Interviewer: The target is a Pseudomonas type III secretion system needle protein co-chaperone of the EscG/YscG/SsaH family.

Target sequence: MNFNYQEMLRIIRSASFNDEMASELLLELGRHAPACDLAYRFLDIAGHMSAEAKSLAALYQPMAAEKVSSPRN

Starting nanobody, numbered sequentially along the chain: QVQLVESGGGLVQPGGSLRLSCAASRSISDLFAVGWYRQAPGKERESVASHYVRGIIIYADSVKGRFTISRDNAKNTVYLQMNSLKPEDTAVYYCTTKLRTSPDNSWGQGTQVTVSS

Designer: Every structure and effect described here comes from a computer prediction, not a measurement.

Interviewer: What does Y59→F + R100→L do to the binder?

Designer: Y59 grazes target C36, and R100 rests against target K54. The modelled interface is about unchanged, so the starting design stays. F59 remains peripheral, while L100 meets target Y40 and makes a backbone hydrogen bond to D44. CDR3 seems to rearrange, trading contacts without a net gain.

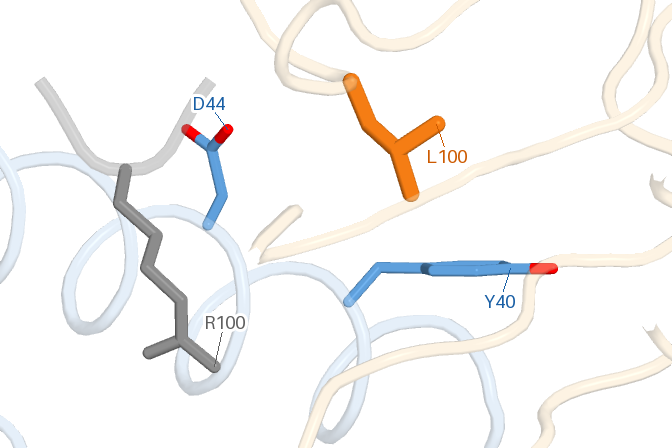
R100→L near target Y40 and D44, with the old binder laid onto the new pose, the old side chain gray, the new one orange and target residues blue. These views use one predicted model apiece and draw its polar contacts as dashes; the text follows the consensus of the predictions, so the two can differ.

Interviewer: How about F32→G + I58→R?

Designer: F32 lies against target L27, A46, G47 and S50, and I58 against C36, Y40 and L43. The modelled interface deteriorates sharply, and no reliable pose emerges. Removing the ring or putting a charge on a hydrophobic patch could each be responsible.

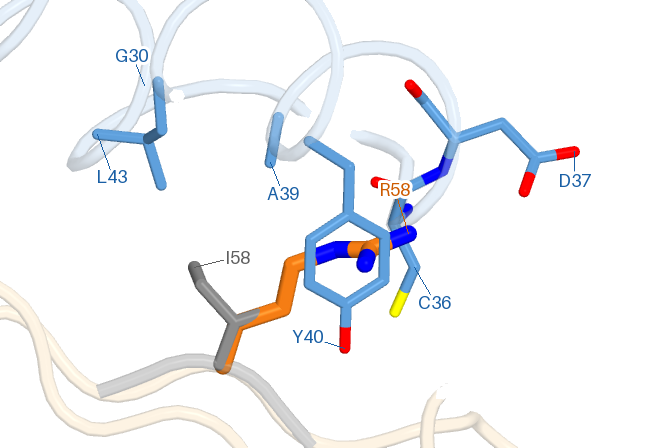
I58→R laid onto the earlier pose, near target C36, Y40 and L43.

Interviewer: What happens with G55→S + K98→Q + T101→S?

Designer: K98 forms a salt bridge with target D44, while G55 brushes target R31 and T101 brushes A51 and K54. There is a large deterioration in the modelled interface. The binder's placement is uncertain, but neutral glutamine cannot keep the salt bridge, which may contribute.

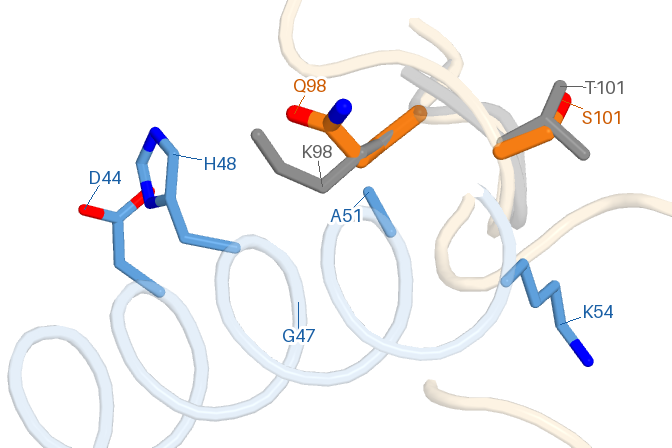
K98→Q + T101→S laid onto the earlier pose, near target D44, A51 and K54.

Interviewer: And I56→V + P103→L?

Designer: I56 touches target L27, R31 and L43, and P103 sits against H48. The modelled interface holds about level, and neither swap is kept. The shorter V56 loses target L27, while L103 adds G47 and A51, so gains and losses may cancel.

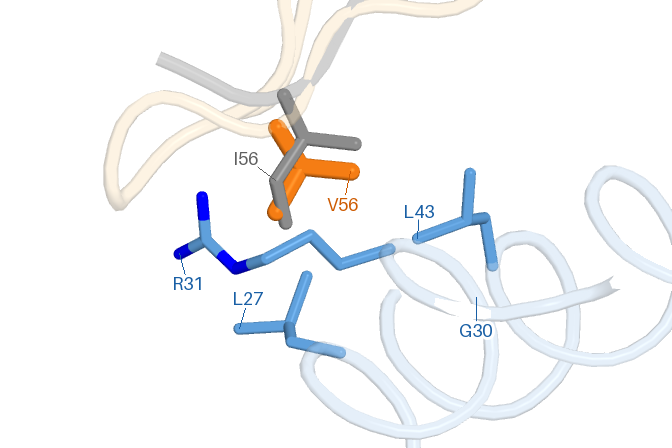
I56→V beside target L27, R31 and L43.

Interviewer: What comes of R54→H + G55→Y + I58→K?

Designer: R54 pairs with target E24 and has a backbone hydrogen bond to R31. G55 skims that same R31, and I58 covers target C36, Y40 and L43. The modelled interface deteriorates badly, leaving no trustworthy pose. A weakened charge pair, crowding by tyrosine and lysine on a hydrophobic surface are all plausible causes.

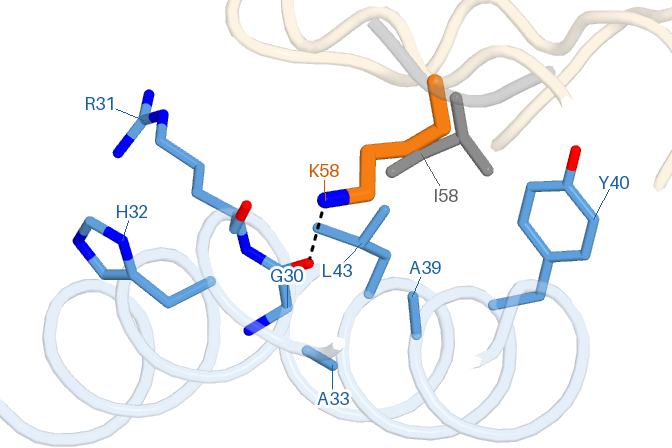
I58→K near target A39, Y40 and L43.

Interviewer: How does K98→R + P103→T fare?

Designer: K98 has the salt bridge to target D44, and P103 leans on H48. The modelled interface improves, making this mutant the best design so far. R98 keeps the bridge and adds a hydrogen bond to the backbone of D44, while T103 still meets H48. Arginine's broader set of hydrogen bond donors may explain the gain, though replacing proline could also matter.

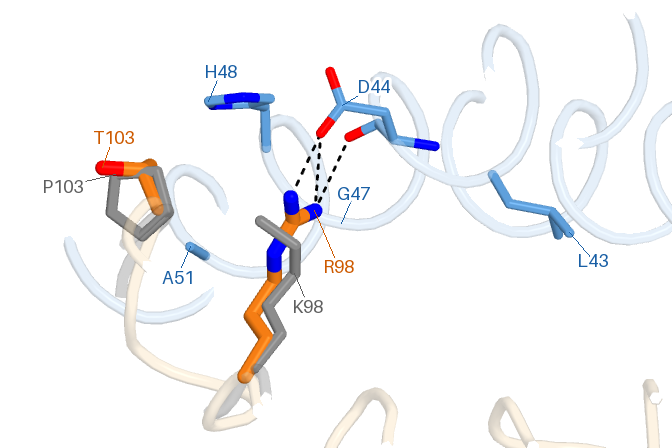
K98→R + P103→T beside target D44, G47 and H48.

Interviewer: From there, what about R98→K + T101→G?

Designer: R98 holds both the side chain and backbone of target D44, and T101 now rests on K54. This time the modelled interface deteriorates. K98 hardly reaches D44, G101 only grazes target A51, and T103 loses target H48. Lysine offers fewer hydrogen bonds, and glycine may loosen the loop.

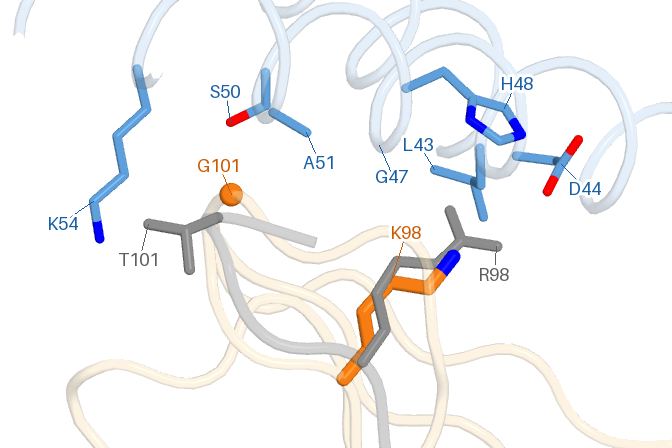
R98→K + T101→G near target D44, H48, A51 and K54.

Interviewer: What do you see for G55→D + I58→V + Y59→F?

Designer: G55 and Y59 lightly touch target R31 and C36 respectively, and I58 sits on C36, Y40 and L43. The modelled interface improves, and all three swaps join the best design so far. V58 exchanges target L43 for A39, while D55 and F59 stay at the margin. Valine may fit better, or aspartate may complement the charge of R31, although no salt bridge appears.

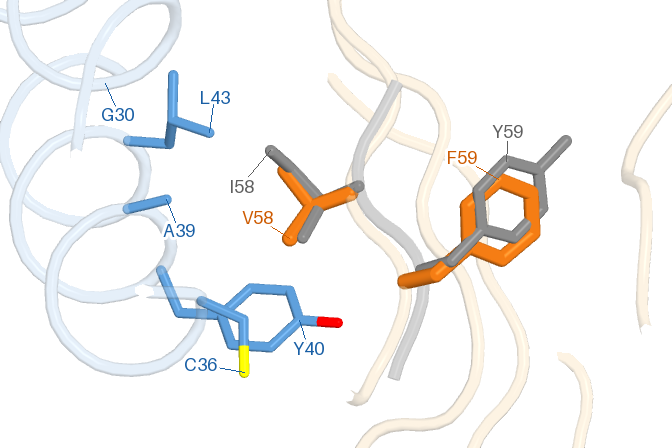
I58→V + Y59→F beside target C36, A39, Y40 and L43.

Interviewer: And D30→E + R98→K + T103→P?

Designer: D30 has no lasting contact, R98 grips target D44, and T103 touches H48. The result is a deterioration of the modelled interface. E30 remains uninvolved and P103 keeps H48, but K98 lies against target G47 without the salt bridge. Losing D44 is the likeliest cause.

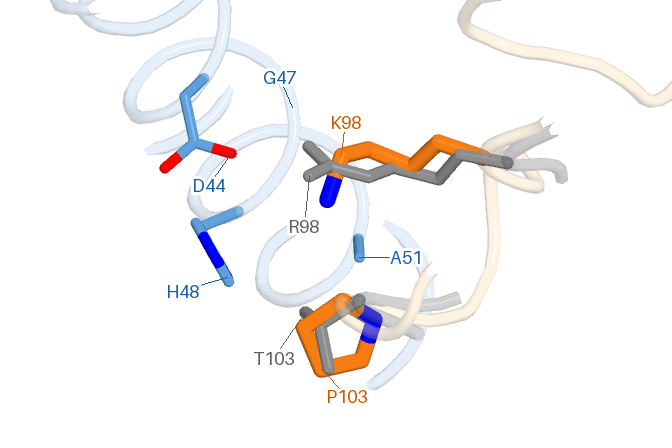
R98→K + T103→P near target D44, G47 and H48.

Interviewer: What does T101→I + S102→Y give?

Designer: Both original residues skim target A51, and T101 also skims K54. The modelled interface deteriorates greatly. With no dependable pose, contacts cannot explain it, though this part of CDR3 may lack room for the combined bulk.

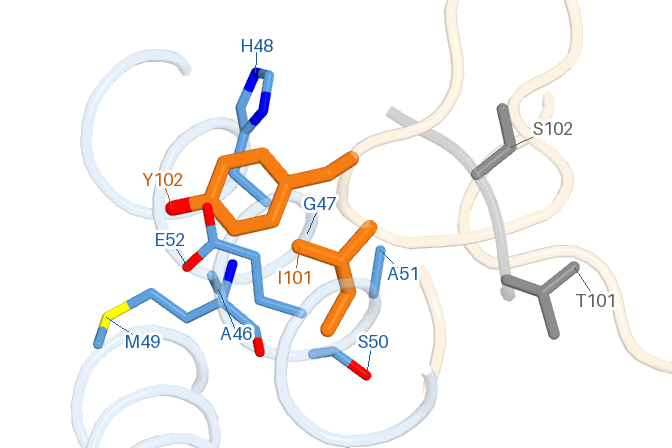
T101→I + S102→Y laid onto the earlier pose, near target G47, H48 and A51.

Interviewer: How about R54→G + V58→I + T103→L?

Designer: R54 bonds with target E24 and R31, V58 contacts C36, A39 and Y40, and T103 contacts H48. The modelled interface deteriorates steeply. G54 keeps the backbone bond to R31 but loses the E24 salt bridge. I58 trades A39 for L43, and L103 retains H48. Both of those residues were tolerated earlier, which points toward the missing arginine.

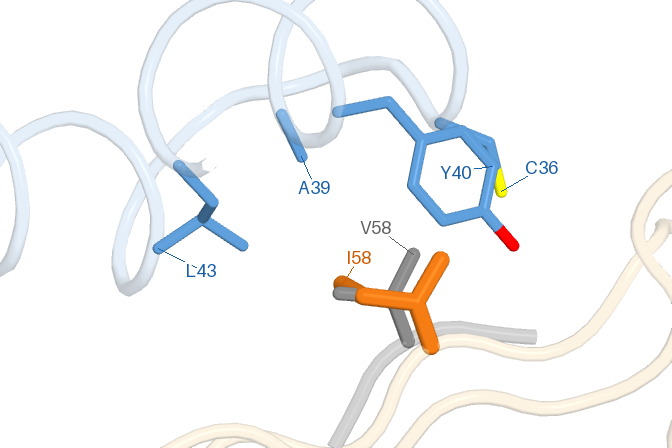
V58→I beside target C36, A39, Y40 and L43.

Interviewer: What is the effect of F32→Y + I56→L?

Designer: F32 covers target L27, A46 and G47, and I56 covers L27, R31 and L43. A large deterioration of the modelled interface follows. Y32 gains hydrogen bonds to the target backbone at L43 and G47, but L56 keeps only R31, and binder R54 loses its backbone bond. Leucine's different branching, or a shift to accommodate the hydroxyl, may cost more than the new bonds return.

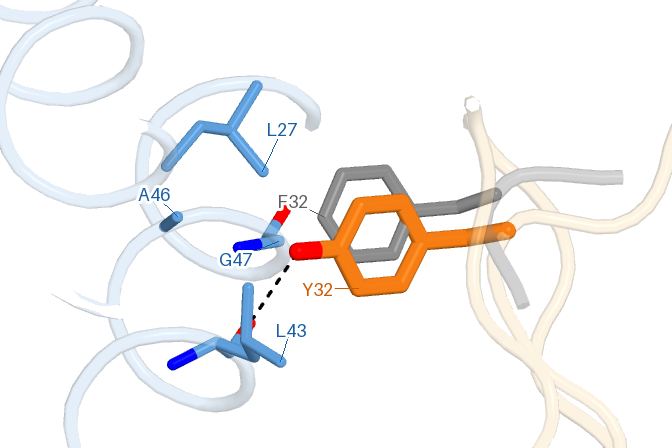
F32→Y beside target L27, L43, A46 and G47.

Interviewer: And S50→L + Y52→F + R98→Y?

Designer: Binder S50 grazes target Y40, Y52 lies on Y40 and L43, and R98 pairs with D44. The modelled interface deteriorates severely, and the binder cannot be placed with confidence. Tyrosine cannot replace arginine's charge, though the other swaps may share the blame.

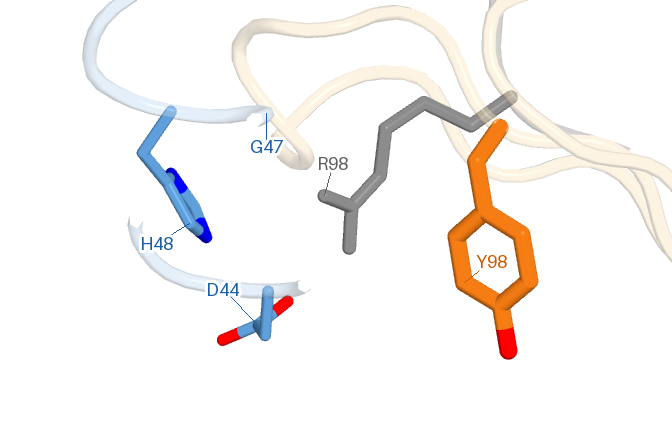
R98→Y laid onto the earlier pose, near target D44, G47 and H48.

Interviewer: What about I56→A + R98→Y?

Designer: I56 spans target L27, R31 and L43, while R98 holds D44. Again the modelled interface deteriorates heavily, without a credible pose. This mutant probably gives up hydrophobic packing and a salt bridge at once.

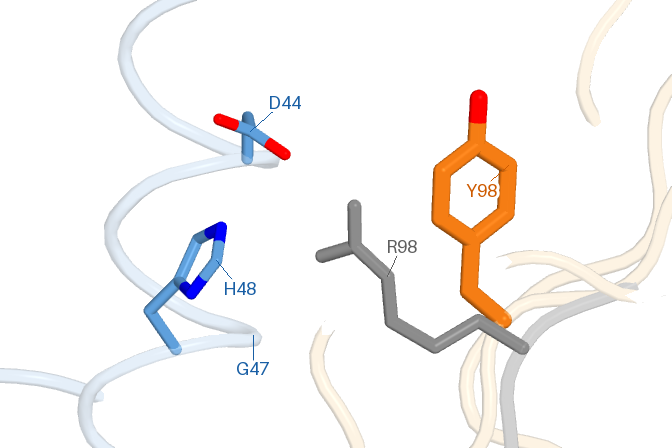
R98→Y overlaid on the earlier pose, with target D44, G47 and H48.

Interviewer: How does F32→Y + I56→L + R98→S turn out?

Designer: F32 and I56 share the patch around target L27, and R98 bonds to D44. The modelled interface deteriorates by a wide margin. Y32 again bonds to the target backbone, L56 keeps only R31, and S98 makes no stable contact. The first two swaps already did great damage together, so serine's share is unclear.

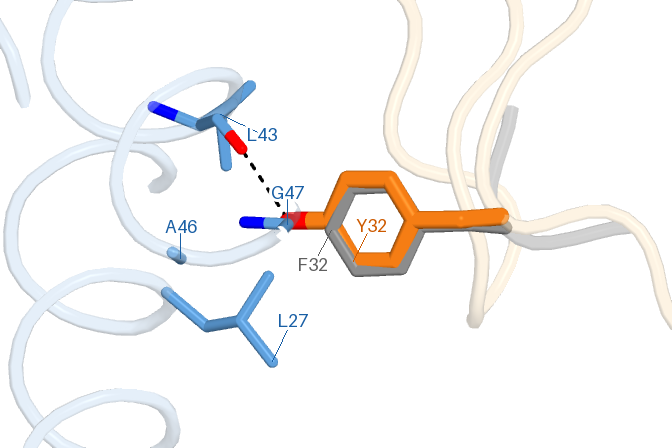
F32→Y with target L27, L43, A46 and G47.

Interviewer: What follows from F59→Y + R98→P + T101→V?

Designer: F59 brushes target C36 and Y40, R98 engages D44, and T101 brushes A51 and K54. The modelled interface deteriorates. Y59 stays marginal and V101 finds target G47, but P98 has no steady partner and T103 loses target H48. The new packing apparently cannot make up for the lost bonds to D44.

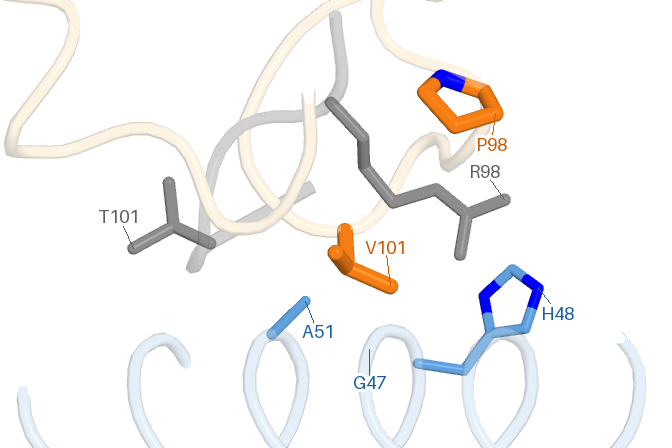
R98→P + T101→V near target G47, H48 and A51, with the old binder laid onto the new pose.

Interviewer: And Y52→W + F59→R + R98→M?

Designer: Y52 rests on target Y40 and L43, F59 skims C36 and Y40, and R98 pairs with D44. The modelled interface deteriorates drastically, with no settled pose. Methionine has length but no charge, and tryptophan's bulk or the relocated arginine could add to the cost.

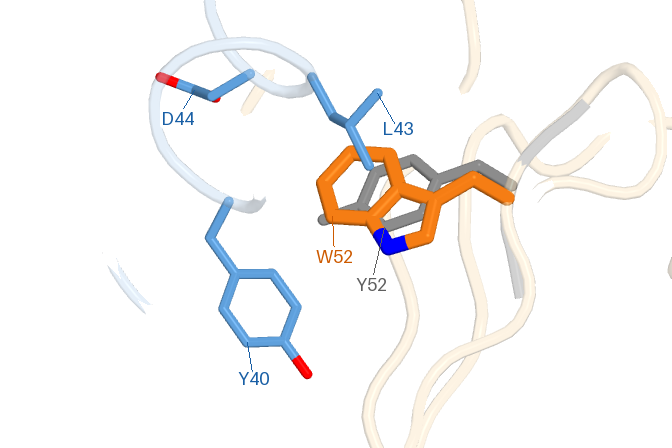
Y52→W beside target Y40, L43 and D44.

Interviewer: What happens with A33→F + Y52→F + S102→G?

Designer: A33 has no consistent contact, Y52 sits on target Y40 and L43, and S102 grazes A51. The modelled interface improves, and these swaps are kept. Their own contacts stay the same, but F32 gains target L43, and binder S50 packs against target Y40 and takes over the hydrogen bond from binder S47. R98 loses its bond to the backbone of D44 but keeps the salt bridge. The gain may come from a subtle reseating, which cannot be assigned to one swap.

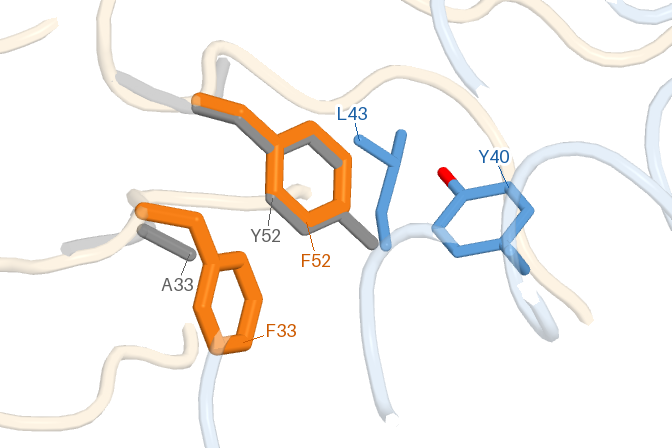
Y52→F + A33→F with target Y40 and L43.

Interviewer: Which design is best overall?

Designer: That mutant, which carries A33→F + Y52→F + G55→D + I58→V + Y59→F + K98→R + S102→G + P103→T. Its modelled interface improves greatly on the start, and is predicted with moderate confidence.

Its sequence is: QVQLVESGGGLVQPGGSLRLSCAASRSISDLFFVGWYRQAPGKERESVASHFVRDIIVFADSVKGRFTISRDNAKNTVYLQMNSLKPEDTAVYYCTTRLRTGTDNSWGQGTQVTVSS

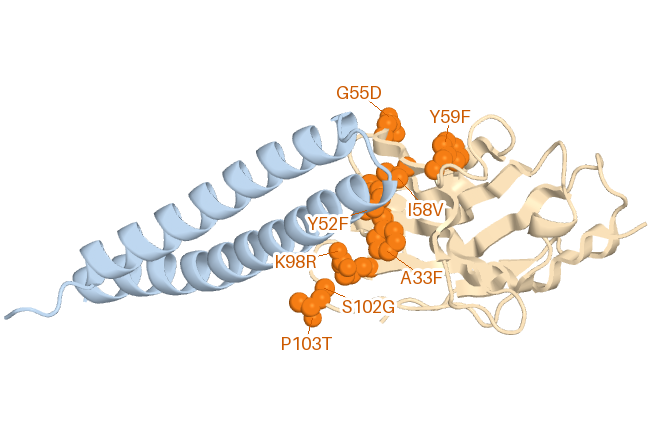
The final complex, with the target pale blue, the binder pale orange and side chains that differ from the start as orange spheres.

Interviewer: So what does this target want from a binder?

Designer: The predictions favor a hydrophobic center against the target's helices. Binder F32, V53 and I56 gather around target L27, binder F52 covers Y40 and L43, and V58 fits against C36, A39 and Y40. The small, polar binder S50 supplies a hydrogen bond to target Y40. They also favor arginine at binder positions 54 and 98, paired with target E24 and D44. Lysine at 98 makes that bridge less consistently.

The predictions argue against removing either arginine, putting a positive charge at 58, cutting 32 or 56 down to glycine or alanine, combining Y32 with L56, or enlarging 101 and 102 together. Every mutant changes several residues, so these preferences at individual positions remain inferences.